Researcher: The target is a BLUF domain-containing protein from unclassified Bermanella.

Target sequence: MHLYMYTSDYTGDISDIPQDFSHILVKARLHNPTQGITGVLFFDNGKFIQVLEGEKEKLDELVAMIKKDHRHTNFKEVFNLPIQKQELAEWNMRAFNFSSETSKNWDLLDQLRDAYLDNFKISSVQIITWLKRFIEDYDRFKRLEQ

Starting minibinder: DESKIVLVILKIMAFFSTKFVKKLKSSGGLSSSKREEMLKYLPDRVTDFVSDLQKNNDGEGKKRLDKVKKVMTKILKDELLN

The predicted pose of the binder on its target:
């Protein structure tokens, strides 16, 4: 079992991202369960960020297919970790498109990140733990909306 | 590379504070009860996140993280109150 993260750059026009993001997600939700792959996909400011969980061989096959997709380029692995247990088991395939919305607060966070977080230390375990918590919080507040 | 990962976490937080709250406001209003719960809960989550990160950082990094906490908390409160 491995946990894999990559980033890449979208090659299409921003006006096409609602269709392309939806199409990528539909295909992932059909394919990934058949391979025992779970995860989350983010899109922000022209970049894809994806976290995938599954068996190494199945992840390697999926990553090879992802690298061939012409809708992105500049593929960069961030980490590839052996894990003892599945952390994202219930996520077939969570997705967040941040670039479809604008916020001045988002720009402020980017400025603070650049100014204050250089040389900042965070472990991969901390990242996954907090990624899960924030997404679970979103689900909690979404459920309360109903 | 670590900076990109931290950015993802910060954008999830901003998603709650800016995008999710705006969506709730526009789709039927944000009830007084839900607003109160979010005002109580989300700042505590930011505090927990920053405290956890401070474990891996020295005194200068801890000071920078305190400033990040203040900014993130302000952003969340401003969105919920406005």
């Amino acid at each position: 079992m491995h946990l894999y993260m990559y980033t890449s750059d979208y090659t299409g026009d921003i006006s096409d991202i609602p269709q392309d993001f939806s199409h990528i997600l539909v295909k992932a939700r059909l394919h990934n369960p058949t391979q025992g792959i779970t995860g989350v996909l983010f899109f922000d400011n022209g970049k894809f960020i994806q976290v995938l969980e599954g068996e190494k061989e199945k992840l390697d096959e999926l990553v090879a297919m992802i690298k061939k997709d012409h809708r992105h380029t500049n593929f960069k692995e961030v980490f590839n970790l052996p894990i003892q247990k599945q952390e994202l088991a219930e996520w077939n395939m969570r997705a967040f498109n941040f670039s479809s919305e604008t916020s001045k607060n988002w720009d402020l966070l980017d400025q603070l990140r650049d100014a204050y977080l250089d040389n900042f230390k965070i472990s991969s375990v901390q990242i996954i733990t907090w990624l899960k918590r924030f997404i679970e919080d979103y689900d909690r507040f979404k459920r309360l909306e109903q | 590379d670590e900076s990109k990962i931290v950015l993802v976490i910060l954008k999830i937080m901003a998603f709650f504070s800016t995008k999710f709250v705006k969506k709730l406001k526009s789709s039927g209003g944000l009830s007084s009860s839900k607003r109160e719960e979010m005002l109580k809960y989300l700042p505590d989550r930011v505090t927990d996140f920053v405290s956890d990160l401070q474990k891996n950082n020295d005194g200068e990094g801890k000071k920078r993280l305190d400033k990040v906490k203040k900014v993130m908390t302000k952003i969340l409160k401003d969105e919920l109150l406005n």

Modeller: Every structure and binding effect here is computed, not measured.

Researcher: The first step is I9F in helix 1, where Ile9 touches target Ile127 and Phe134. What happens?

Modeller: Predicted binding improves, making this the current lead. Phe9 meets target Ile122, Ile127, Trp130 and Leu131, so the larger ring probably fills this hydrophobic patch better.

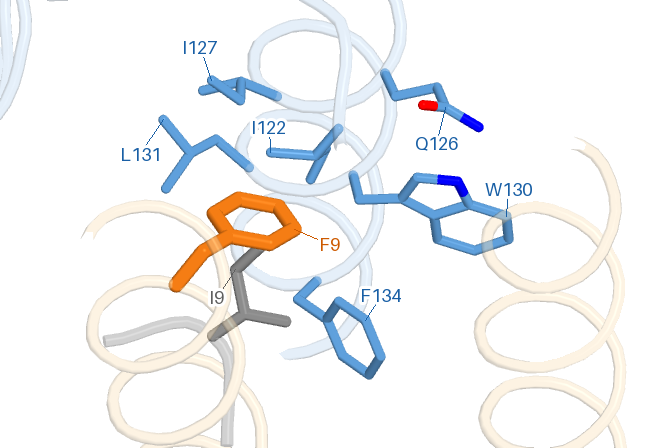
I9F, with the old side chain gray, the new one orange and target residues, including Ile127 and Trp130, blue. Each close-up shows one of several predicted models, with close polar atoms joined by dashes; the text goes by what most predictions agree on, which may be fewer bonds.

Researcher: What about V8I with L53Y? Val8 in helix 1 grazes target Ile49, and Leu53 in helix 2 rests on target Ile122.

Modeller: The pair greatly underperforms in silico. No reliable pose emerges, so contacts cannot explain why.

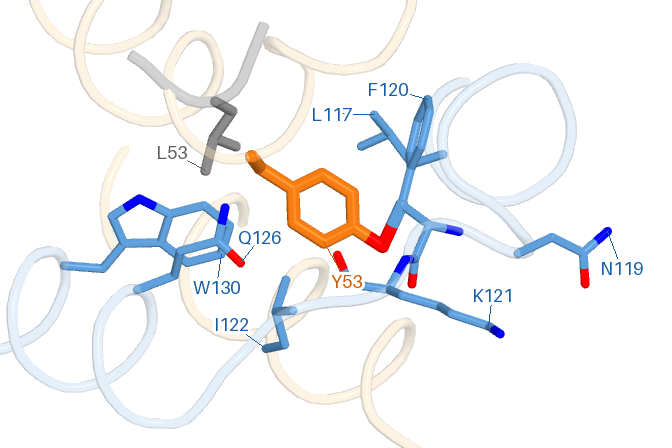
L53Y near target Phe120, Ile122 and Trp130.

Researcher: And R45H with I75V? Arg45 in helix 2 touches target Trp130, Arg133 and Phe134 and forms a salt bridge with Asp137. Ile75 in helix 3 touches target Asn105 and Leu109.

Modeller: Predicted binding is reduced. His45 has only a hydrogen bond to target Asp137, and Val75 loses target Leu109. Either shorter side chain could be responsible.

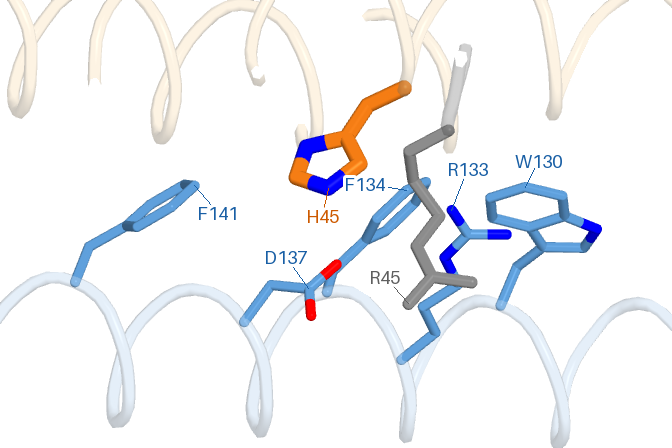
R45H near target Trp130, Phe134 and Asp137.

Researcher: What does D52G do? Asp52 in helix 2 hydrogen-bonds to target Gln126 and Trp130.

Modeller: It is predicted to be very damaging. Gly52 keeps only a backbone hydrogen bond to target Gln126. Losing the side-chain bonds probably matters, and glycine may also loosen the helix.

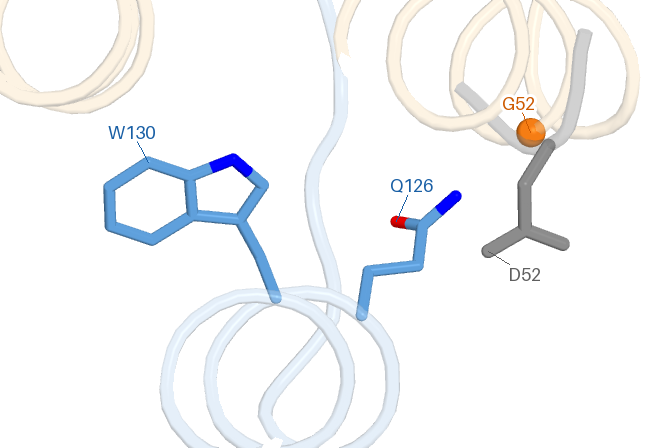
D52G beside target Gln126 and Trp130.

Researcher: How about L30N, at a loop leucine that just brushes target Glu145?

Modeller: Predicted binding is essentially unchanged, and the edit is not kept. Asn30 makes no lasting target contact, suggesting this position contributes little.

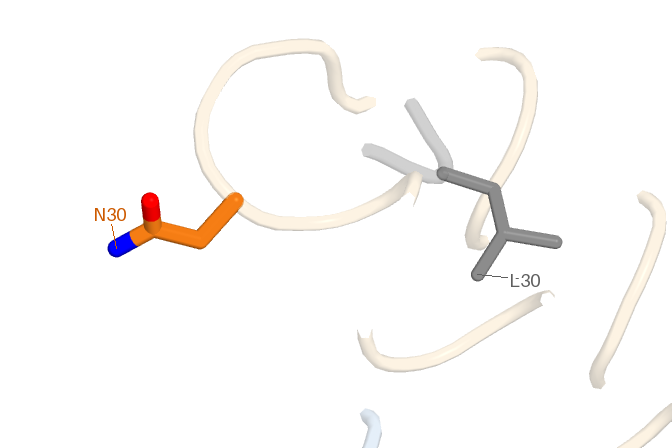
L30N, with the old binder overlaid on the new pose and no target residue close enough to draw.

Researcher: And S3D with I5M in helix 1? Ser3 skims target Leu117, Asn119 and Phe120, while Ile5 touches target Phe79.

Modeller: This variant is predicted to bind worse, although Met5 adds target Leu81 and Ile127. Asp3 only grazes target Phe120. A charge may suit that nonpolar neighbour poorly, but neither edit is isolated.

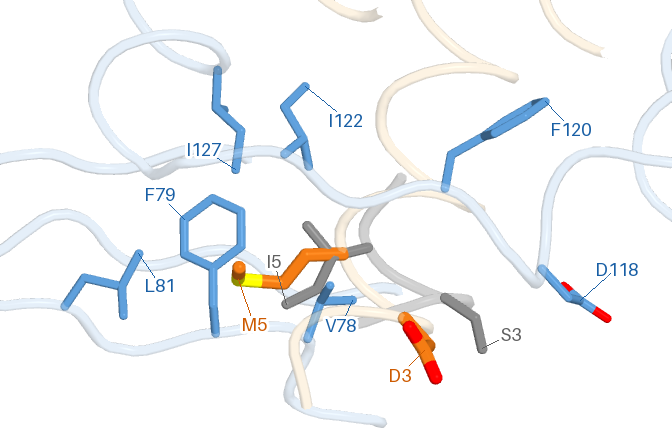
I5M and S3D near target Phe79, Leu81, Phe120 and Ile127.

Researcher: What of D48H, where Asp48 in helix 2 lies against target Trp130?

Modeller: It is predicted to be tolerated, without displacing the current lead. The pose shifts and His48 only brushes target Arg133, so the aspartate seems dispensable.

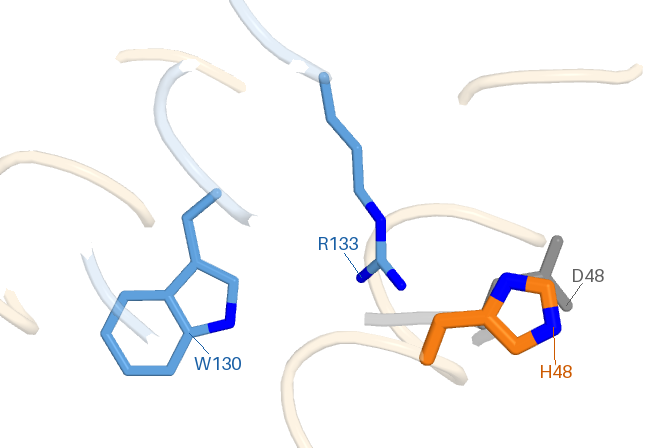
D48H beside target Trp130 and Arg133.

Researcher: The next step pairs E2Q in helix 1 with G61S in helix 3. Both old residues graze target Phe120, and Glu2 also brushes target Lys121.

Modeller: The pair is predicted to bind much more tightly and joins I9F in the current lead. In a shifted pose, Gln2 touches target Lys121 and hydrogen-bonds to the backbone of Ile122, while Ser61 settles against target Phe120. Either or both may secure this target loop.

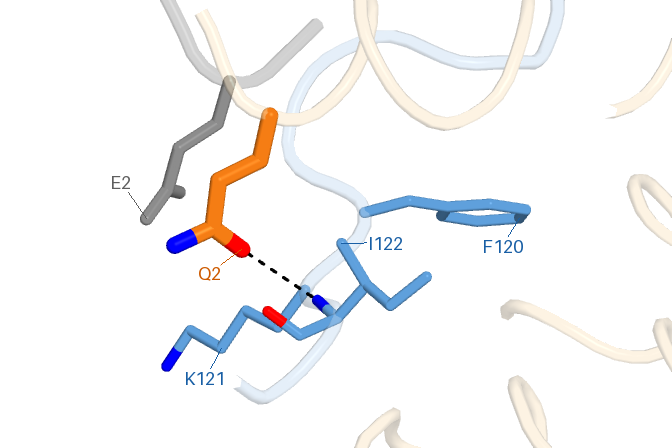
E2Q near target Phe120, Lys121 and Ile122, with the old binder overlaid on the new pose.

Researcher: What about R64S? Arg64 in helix 3 lies against target Tyr116 and Phe120 and hydrogen-bonds to the backbone of Asp118.

Modeller: Predicted binding is sharply reduced. Ser64 still touches both rings but loses the hydrogen bond, which probably needs arginine's reach.

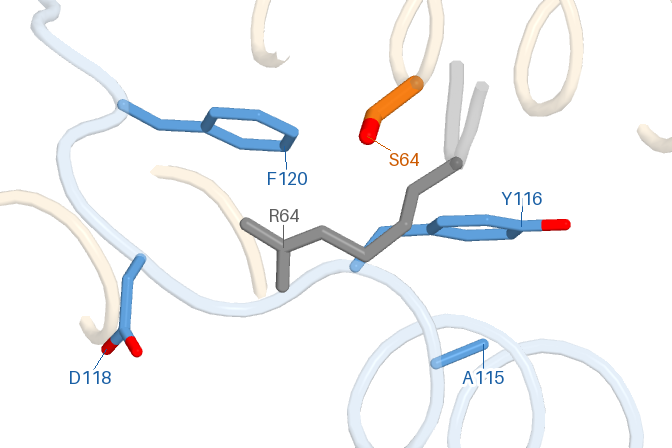
R64S near target Tyr116, Asp118 and Phe120.

Researcher: And F15K with F16H in helix 1? Phe15 touches target Phe96, and Phe16 touches target Phe134, Asp137 and Tyr138.

Modeller: Together they are predicted to be very damaging. Lys15 moves to target Phe98 and Trp106, while His16 keeps target Phe134 and Tyr138. More polar side chains probably suit this aromatic surface poorly.

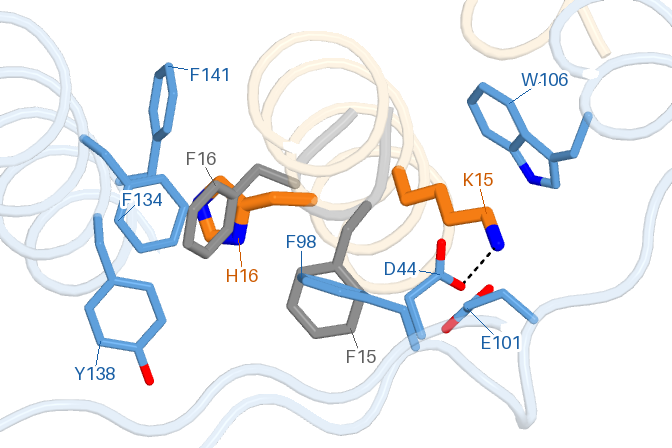
F16H and F15K near target Phe98, Trp106, Phe134 and Tyr138, with the old binder overlaid on the new pose.

Researcher: Suppose F15K comes with K19R, also in helix 1. Phe15 contacts target Phe96, and Lys19 contacts target Phe141.

Modeller: That design is predicted to bind far more weakly. Lys15 and Arg19 form salt bridges with target Asp44 and Glu101 respectively, but these apparently cannot offset lost packing, including binder Ile5 against target Met5.

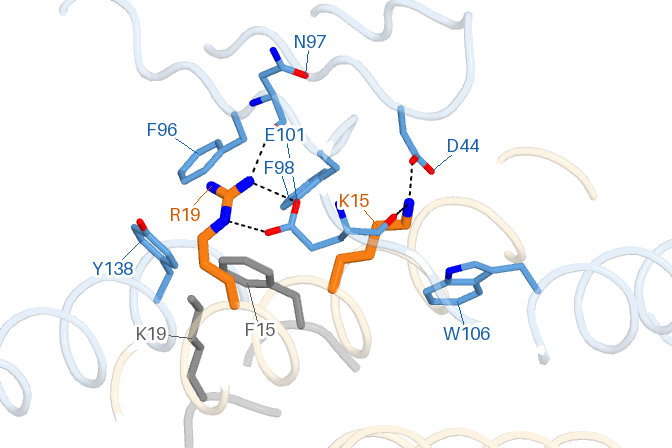
F15K and K19R near target Asp44, Phe96 and Glu101.

Researcher: What does F15K do alone, replacing the ring beside target Phe96?

Modeller: It strongly underperforms in silico. Lys15 pairs with target Asp44 and touches Phe98 but leaves Phe96. This edit suffices for a large loss, probably by removing aromatic packing.

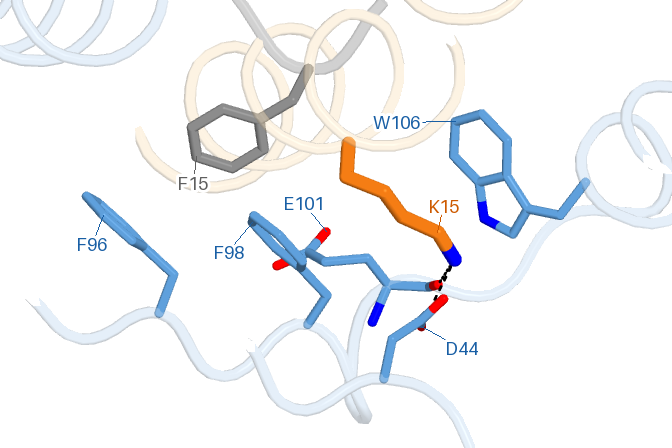
F15K near target Asp44, Phe96 and Phe98.

Researcher: And F49Y? Phe49 in helix 2 sits against target Ile122 and Trp130.

Modeller: Predicted binding is greatly reduced, with no dependable pose to inspect. Burying the added hydroxyl may be costly, but that is conjecture.

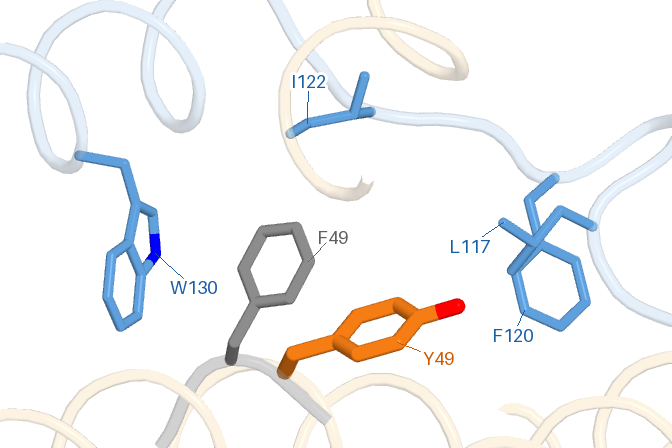
F49Y near target Ile122 and Trp130, with the variant overlaid on the earlier design's pose.

Researcher: How about N56E with N82Q? Asn56 in helix 2 touches target Lys121 and hydrogen-bonds to Gln126. Asn82, at the binder's tail, has no stable target contact.

Modeller: The pair outperforms the current lead in silico and is carried forward. Glu56 touches target Gln126 and hydrogen-bonds to the side chain and backbone of Ser123, a role suited to a carboxylate. Gln82 remains unengaged, so N56E is the likelier contributor, though it is not isolated.

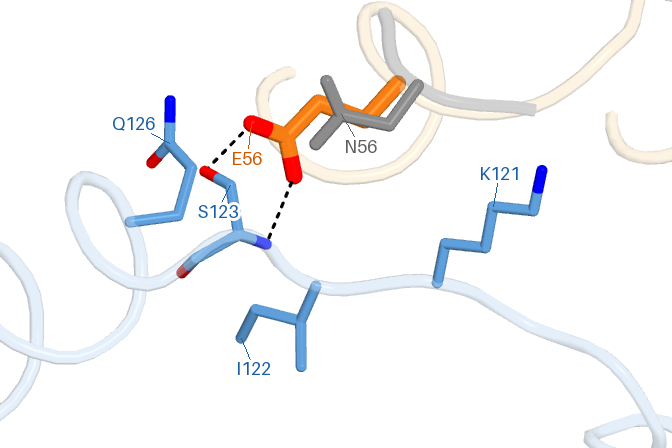
N56E near target Lys121, Ser123 and Gln126.

Researcher: What do F15K and K19R do on this background? Phe15 now touches target Phe96 and Phe98, and Lys19 still meets target Phe141.

Modeller: The variant is again predicted to bind much worse. The salt bridges to target Asp44 and Glu101 return, but seem a poor exchange for the ring.

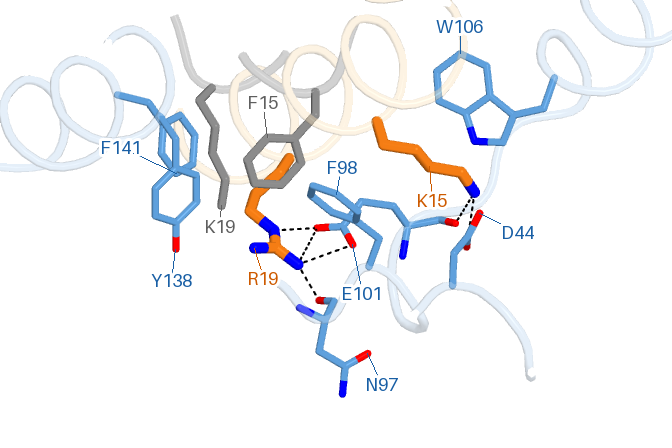
F15K and K19R near target Asp44, Phe98 and Glu101.

Researcher: And K19R with L42F? Lys19 rests on target Phe141, while Leu42 in helix 2 has no persistent target contact.

Modeller: Predicted binding is much reduced. Arg19 trades target Phe141 for salt bridges with Glu101 and Glu145, and Phe42 makes no lasting target contact. That trade or crowding within the binder could be responsible.

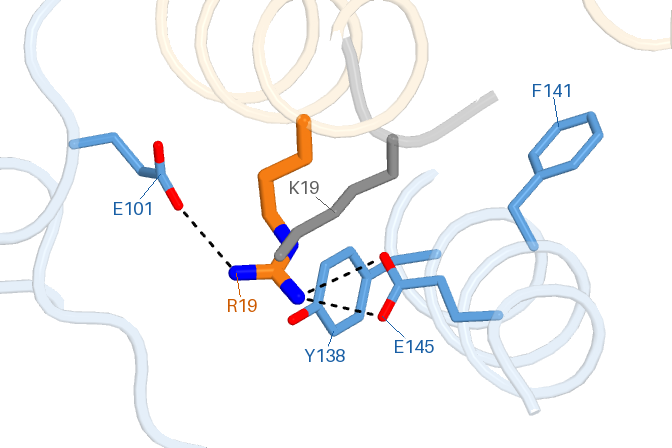
K19R near target Glu101, Phe141 and Glu145.

Researcher: Which design is best overall?

Modeller: The one carrying E2Q, I9F, N56E, G61S and N82Q, which is predicted to bind far more tightly than the start, with a confidently modelled interface.

Final sequence: DQSKIVLVFLKIMAFFSTKFVKKLKSSGGLSSSKREEMLKYLPDRVTDFVSDLQKENDGESKKRLDKVKKVMTKILKDELLQ

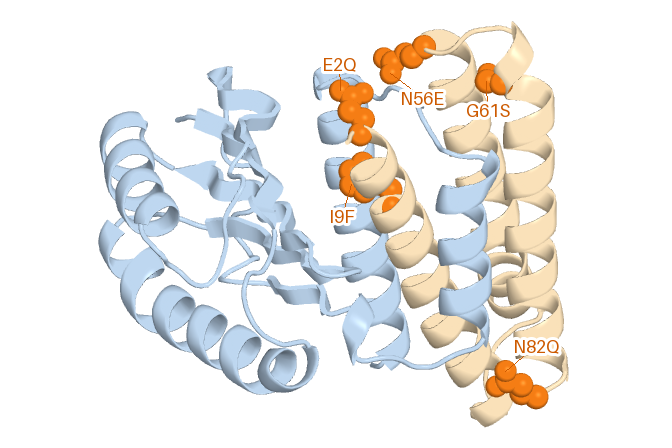
The final complex, with the target pale blue, the binder pale orange and changed side chains as orange spheres.

Researcher: What does this target want from a binder?

Modeller: The predictions favor a hydrophobic core with phenylalanine at binder positions 9 and 49, against target Ile122 and Trp130, and at position 15, against target Phe96 and Phe98. Around it they favor side chains that reach hydrogen-bond partners: binder Asp52 to target Trp130, and binder Arg64 to the backbone of target Asp118. Binder Gln2, Glu56 and Ser61 suit the target loop from Phe120 to Ser123, though their support comes from paired edits.

Binder positions 30 and 48 appear more forgiving. The predictions argue against lysine at 15, even with a new salt bridge, tyrosine at 49, and trimming the side chains at 52 or 64.